Engineer: A proline in a surface loop sits at the centre of this site, on an acyl-CoA thioester hydrolase from Clostridia. The binder is a 63-residue minibinder.

The target sequence is: MVSKSKIKVRYAETDQMGVVHHSNYAVWYELARTDYIETLGITYKAMEEVGLLVPIINLQSKYIKPAFYDNTLIIETRIKKLLKVKIEFEYKIYREGEEQPINTATTVHAFVNKALKPINLKKESPTIYTKLEQSLEY

The starting binder is: SPEEALLRRLKRELIGYIRSLRREGIISARTANERIAAVRSFESPDQVEVYAQLVRNEVAAAQ

Predicted starting complex, target first:
């Protein structure tokens, strides 16, 4: 499954030349990742309420072309890899109407309990794991 | 088994690293003991590797 998120670049996200500072991309990945998970019927709040935390442990980003104030961006998000103790997401950001991405990224997230100990999600929360696993097929 | 041997090796290496952080004053003795207890409780190499990344990230953020 590939989720699509649409954002419009805000003035506050840009410098005096209207160019987006790279720090804003992490916020956009988080927004897009949240959209992806909510499409599966899962919210980060619901996961936290059952004692599942999903901290980021790695972020890699490639800045291909700049984004500018008032651009409309499409963020395509997919699960790149699902393991029992971690999940990897892949993001591709396109300026609307363009065929090549302006940014690509990956994030890696650990499945942990409230004591921040890595857990086997398939064993500890099988309903959530099954939803994530099934999304790989469509 | 090869997986059990890998798990023991990964635990030994990570515990040694946590002890060095304590000796260098980067983390408290209480924190080190909590981290070591967590490492000893893991049942798979994947748990140890993920936890090692979490510990490394914590140290990097403190510097």
């Amino acid at each position: 499954m590939v989720s699509k998120s649409k954002i419009k670049v805000r003035y506050a996200e840009t410098d005096q030349m209207g160019v987006v500072h790279h720090s804003n991309y992490a916020v956009w990945y988080e927004l897009a990742r949240t959209d992806y998970i909510e499409t599966l019927g899962i919210t980060y709040k619901a996961m936290e309420e059952v004692g599942l935390l999903v901290p980021i442990i790695n972020l890699q980003s490639k800045y291909i072309k700049p984004a500018f104030y008032d651009n409309t961006l499409i963020i395509e998000t997919r699960i790149k890899k699902l393991l029992k103790v971690k999940i990897e997401f892949e993001y591709k950001i396109y300026r609307e109407g363009e065929e090549q991405p302006i940014n690509t990224a990956t994030t890696v997230h650990a499945f942990v309990n409230k004591a921040l100990k890595p857990i086997n999600l398939k064993k500890e929360s099988p309903t959530i794991y099954t939803k994530l696993e099934q999304s790989l097929e469509y | 088994s090869p997986e059990e041997a890998l798990l023991r090796r990964l635990k030994r290496e990570l515990i040694g690293y946590i002890r060095s952080l304590r000796r260098e004053g980067i983390i408290s003795a209480r924190t080190a003991n909590e981290r070591i207890a967590a490492v000893r409780s893991f049942e798979s190499p994947d748990q140890v590797e993920v936890y090692a990344q979490l510990v490394r990230n914590e140290v990097a953020a403190a510097q």

How do they meet?

Analyst: Every structure and outcome here is computed, and none is measured. That proline is target P118, and binder residues F42, Q47, V50 and Y51 gather around it. Binder helix 3 runs from target V85 to target I57, while helix 2 reaches target K117.

Engineer: With the start as the running best, what does N57→R in helix 3 do?

Analyst: Predicted affinity falls. Binder N57 hydrogen-bonds to the backbone of target I57, which happens to share its number. With arginine, the binder has no reliable placement. A short amide may suit that backbone better than a long, charged side chain.

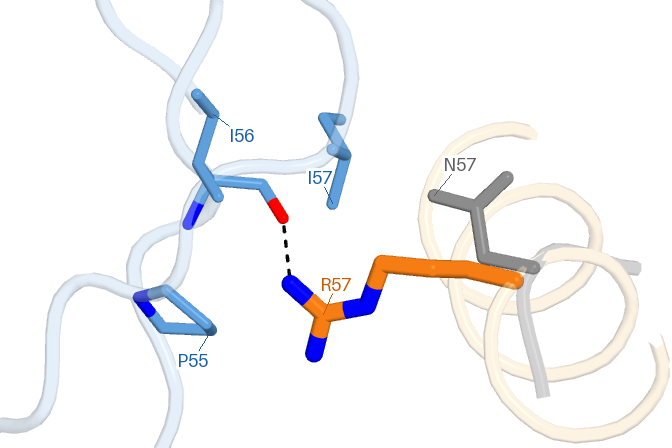
Binder edit N57→R near target P55, I56 and I57, with the old side chain gray, the new one orange and the target's residues blue. These views use one predicted model apiece and draw its polar contacts as dashes; the text counts only contacts that most of the models share.

Engineer: What about Y51→W, in the same helix?

Analyst: The variant ranks lower than the start. The tyrosine lies against target P118, and aromatic rings often pair well with proline. Tryptophan is aromatic too, so its larger size may be the trouble, but the modelled complex is too uncertain to show where it goes.

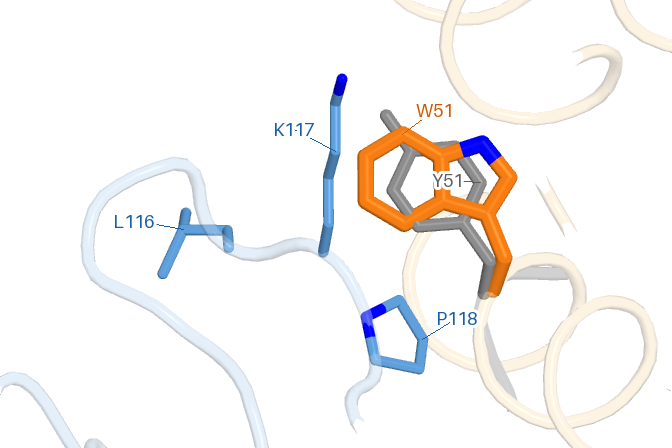
Binder edit Y51→W beside target L116, K117 and P118.

Engineer: And Y51→I together with Q53→W, also in helix 3?

Analyst: That pair is computed to be strongly unfavorable. In the start, Y51 rests on target P118 and Q53 on target I57, whereas the variant has no dependable arrangement. Losing the ring at 51, adding bulk at 53, or both could be responsible.

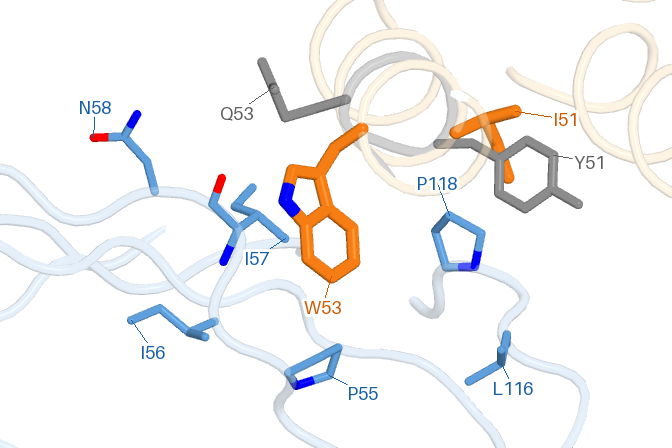
Binder edits Y51→I and Q53→W with target P55, I56, I57, N58, L116 and P118.

Engineer: How does Q47→W, early in helix 3, compare?

Analyst: It is expected to reduce affinity. The glutamine both leans on target P118 and hydrogen-bonds to its backbone. No trustworthy contacts emerge for the tryptophan, so I can only infer that a broad, rigid ring fits less well here than a flexible chain.

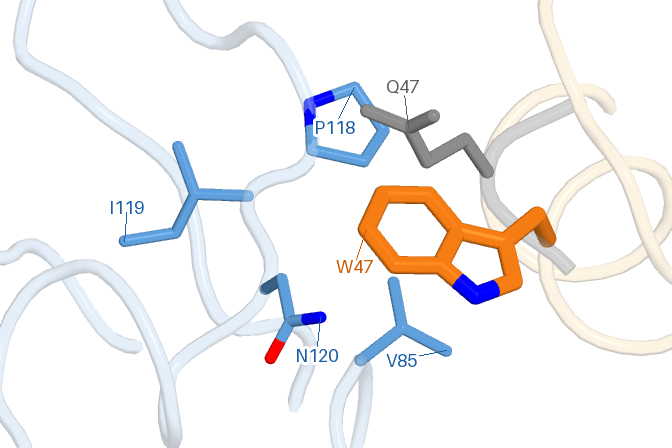
Binder edit Q47→W near target V85, P118, I119 and N120.

Engineer: One helical turn along, what comes of V50→I?

Analyst: It ranks lower. The valine nestles among target K86 and A110, both in strands, and P118 in the loop. Isoleucine adds just one carbon, yet the binder's position becomes uncertain. That suggests a snug space with little room to spare.

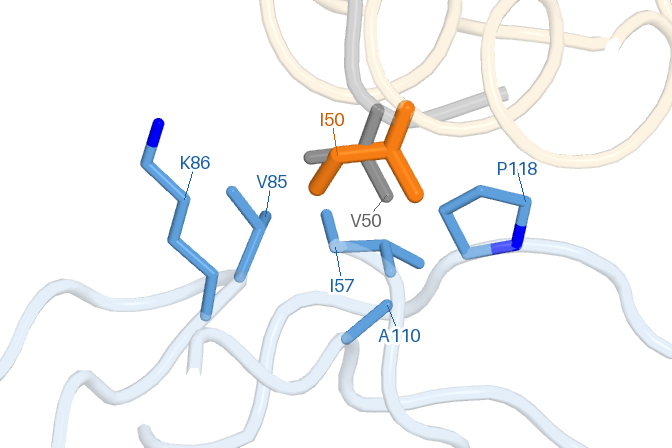
Binder edit V50→I among target I57, V85, K86, A110 and P118.

Engineer: What happens with D46→W, near the beginning of helix 3?

Analyst: Predicted affinity falls sharply. The aspartate sits against target V85, and the variant yields no convincing complex. A hydrophobic neighbor on the target does not guarantee that a large hydrophobic residue will suit. Either the added bulk or the lost carboxylate could matter.

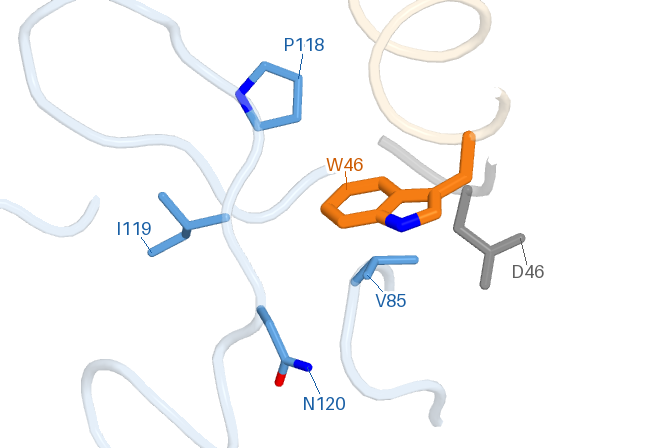
Binder edit D46→W with target V85, P118, I119 and N120.

Engineer: And L54→F, further along that helix?

Analyst: This variant ranks far below the start, which remains the running best. The leucine makes a hydrophobic contact with target I57. Phenylalanine is also hydrophobic, but it leaves the docking unresolved, so its wide, flat ring probably fits poorly against this strand.

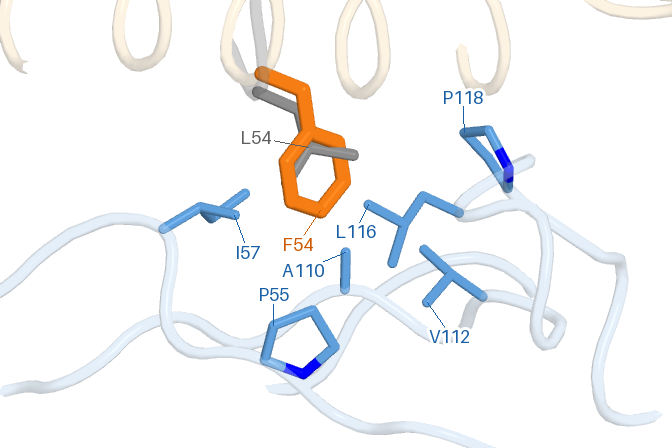
Binder edit L54→F among target P55, I57, A110, V112, L116 and P118.

Engineer: Over in helix 2, what does A38→I do?

Analyst: Predicted affinity rises. Alanine only grazes target K117, while isoleucine reaches far enough to pack against it. Lysine has a long hydrocarbon stem beneath its charged tip, and covering that stem plausibly explains the gain. I38 is carried forward in the new running best.

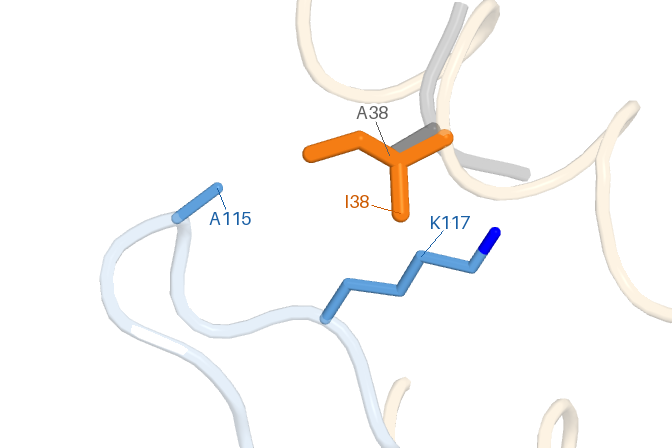
Binder edit A38→I beside target A115 and K117.

Engineer: On that background, how does D46→V fare?

Analyst: It is computed to be highly unfavorable. The aspartate's contact with target V85 gives way to a complex that cannot be placed with confidence. Valine is much smaller than tryptophan, so bulk alone is an unlikely explanation for both results. The position seems to prefer a polar or charged group.

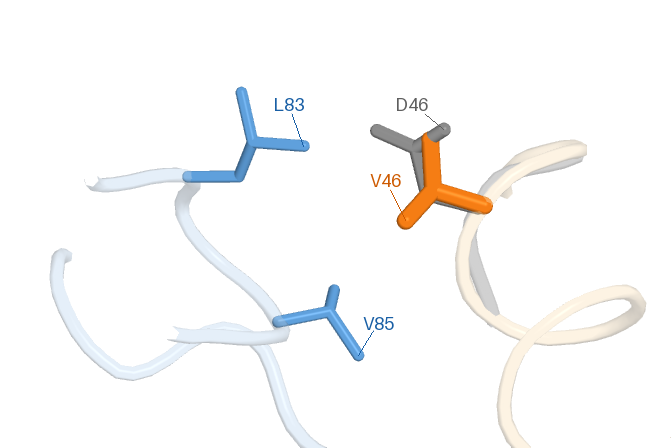
Binder edit D46→V near target L83 and V85.

Engineer: What is the effect of L54→E?

Analyst: It is expected to reduce affinity greatly. Where leucine presses on target I57, glutamate only skims target I57, A110, V112, L116 and P118. Those side chains are all nonpolar, so the likely cost is a charge held near a surface that offers it no partner.

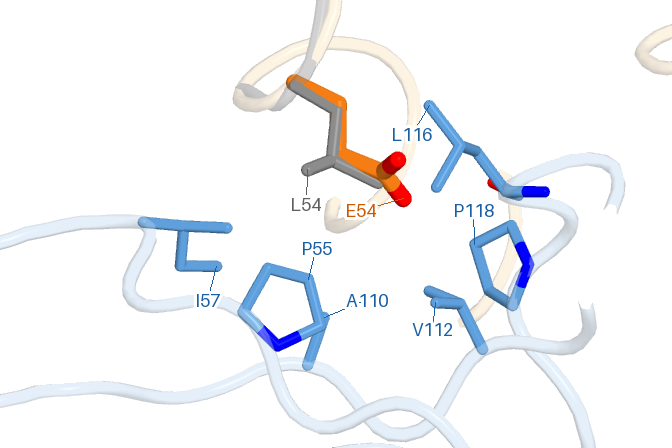
Binder edit L54→E facing target P55, I57, A110, V112, L116 and P118.

Engineer: And F42→L, in the loop between helices 2 and 3?

Analyst: That variant ranks higher and becomes the running best, carrying I38 and L42. Phenylalanine lies against target K117 and P118, and leucine keeps only the K117 contact. The contacts do not explain the gain, though a smaller, more flexible side chain might settle more easily beside the target loop.

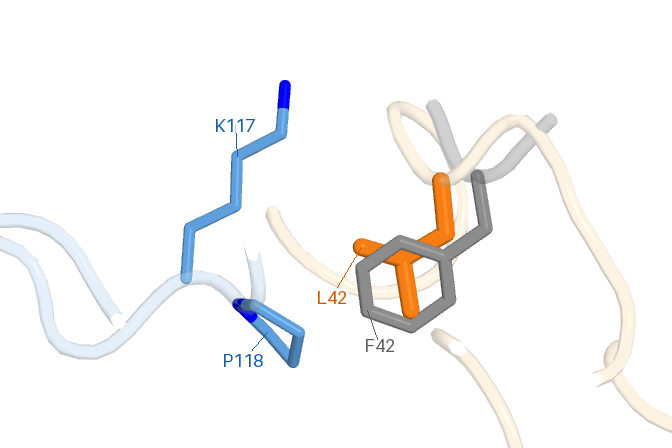
Binder edit F42→L next to target K117 and P118.

Engineer: What about S41→N in helix 2, combined with N57→T in helix 3?

Analyst: Predicted affinity drops steeply. S41 hydrogen-bonds to target K117 and N57 to the backbone of target I57, but their replacements lose those bonds and hardly reach their partners. Binder L42 gains contact with target P118, which evidently does not compensate. Hydrogen bonds depend on reach and angle, so staying polar is probably not enough, although the effects of the two edits cannot be separated.

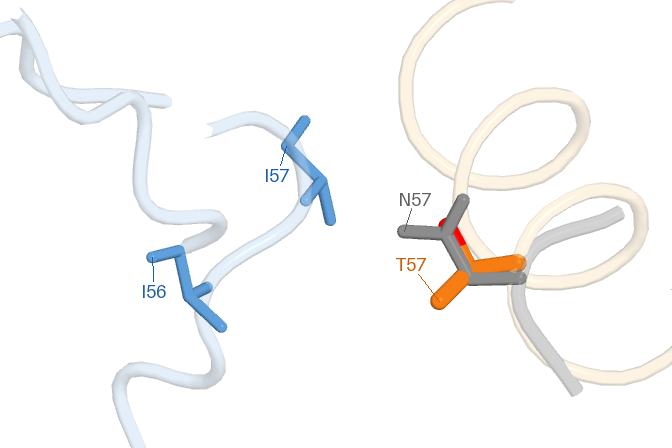
Binder edit N57→T beside target I56 and I57.

Engineer: How does D46→N compare with the running best?

Analyst: It ranks lower. Asparagine only brushes target V85, where aspartate sits against it, and binder Q47 loses its hydrogen bond to the backbone of target P118. Asparagine has nearly the same shape without the charge. Taken with tryptophan and valine, this suggests the carboxylate itself matters, although a contact with V85 does not explain why.

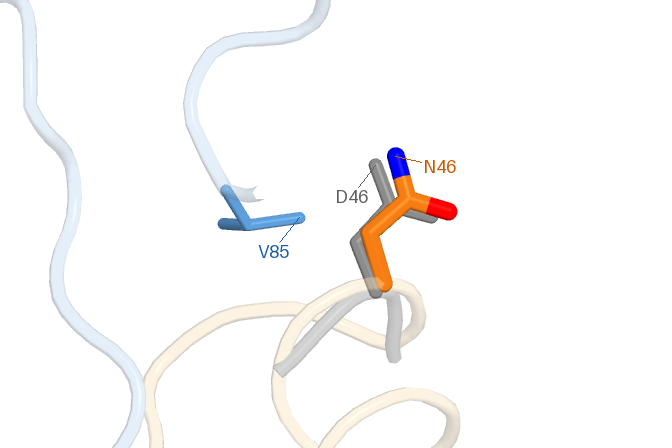
Binder edit D46→N next to target V85.

Engineer: Back in helix 2, what does I38→L change?

Analyst: Predicted affinity is essentially unchanged, and the running best keeps I38. Both side chains rest against target K117. Since isoleucine outranks alanine and leucine about matches it, hydrophobic reach appears to count for more than the position of the branch.

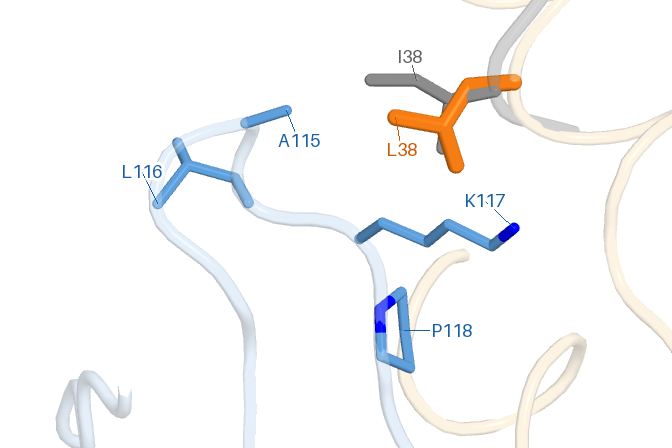
Binder edit I38→L with target A115, L116, K117 and P118.

Engineer: And V50→F in helix 3?

Analyst: The edit is computed to be very unfavorable. In the running best, the valine is surrounded by target V85, K86, A110 and P118. With phenylalanine, no reliable binding arrangement appears. Isoleucine brings a loss and this bigger ring a heavier one, which fits a tight space, though the two are compared on different backgrounds.

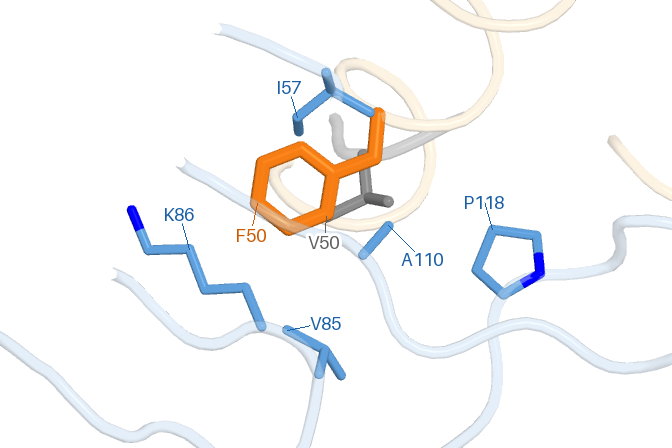
Binder edit V50→F among target I57, V85, K86, A110 and P118.

Engineer: What do Q47→M and L54→I, both in helix 3, do together?

Analyst: They are expected to enhance affinity, and both join the running best. Methionine gives up glutamine's hydrogen bond to the backbone of target P118, but keeps the packing there and extends it to target V85, I119 and N120. L54 lies against target P55 and I57, whereas I54 only lightly meets target I57, A110, V112 and L116. Binder L42 also picks up contact with target P118.

A flexible methionine may follow the loop in a way tryptophan cannot, and isoleucine avoids both glutamate's charge and phenylalanine's ring. Neither edit appears alone, so the credit belongs to the pair.

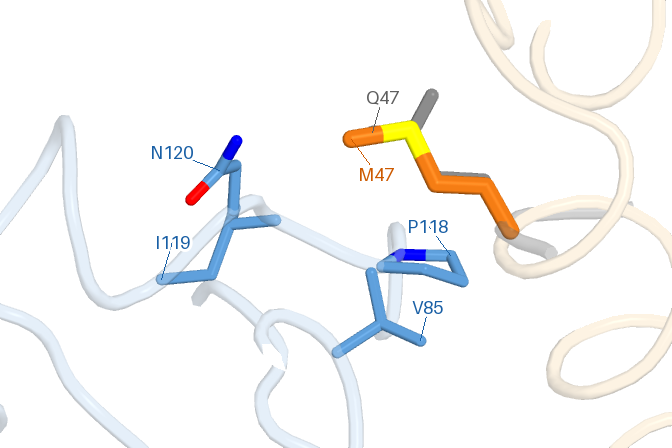
Binder edit Q47→M with target V85, P118, I119 and N120.

Engineer: Which design ranks highest overall?

Analyst: The one carrying A38→I, F42→L, Q47→M and L54→I. It ranks far above the start, and its interface is predicted with confidence.

Its sequence is: SPEEALLRRLKRELIGYIRSLRREGIISARTANERIAIVRSLESPDMVEVYAQIVRNEVAAAQ

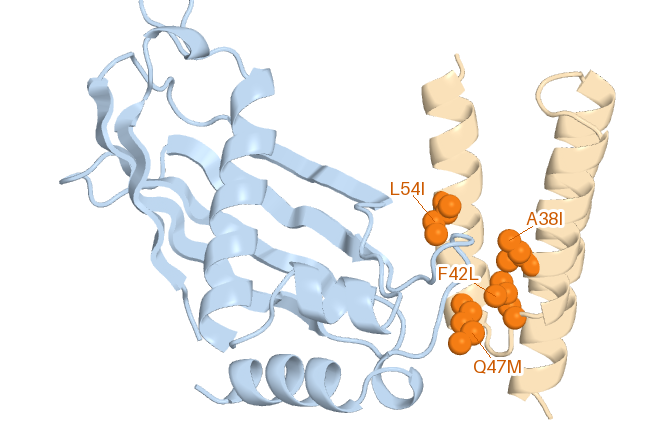
The whole final complex, with the target pale blue, the binder pale orange and the side chains that differ from the start shown as orange spheres.

Engineer: So what does this target want from a binder?

Analyst: The predictions favor medium-sized hydrophobic side chains around target K117 and P118. On the binder, that means isoleucine or leucine at 38, leucine at 42, and methionine at 47 paired with isoleucine at 54. They also favor keeping the small V50 between target K86, A110 and P118, and the ring of Y51 against the proline.

Around that core, they favor retaining the binder's polar residues: D46 beside target V85, S41 hydrogen-bonded to target K117, and N57 hydrogen-bonded to the backbone of target I57, with binder Q53 resting on that same isoleucine. The case for S41 and Q53 is less direct, since each changes only alongside another edit.

They disfavor enlarging binder position 50, replacing the aspartate at 46, putting arginine at 57, or bringing glutamate to the nonpolar patch opposite 54. Large new aromatics along helix 3 are also best avoided, as every variant that introduces one has lower predicted affinity.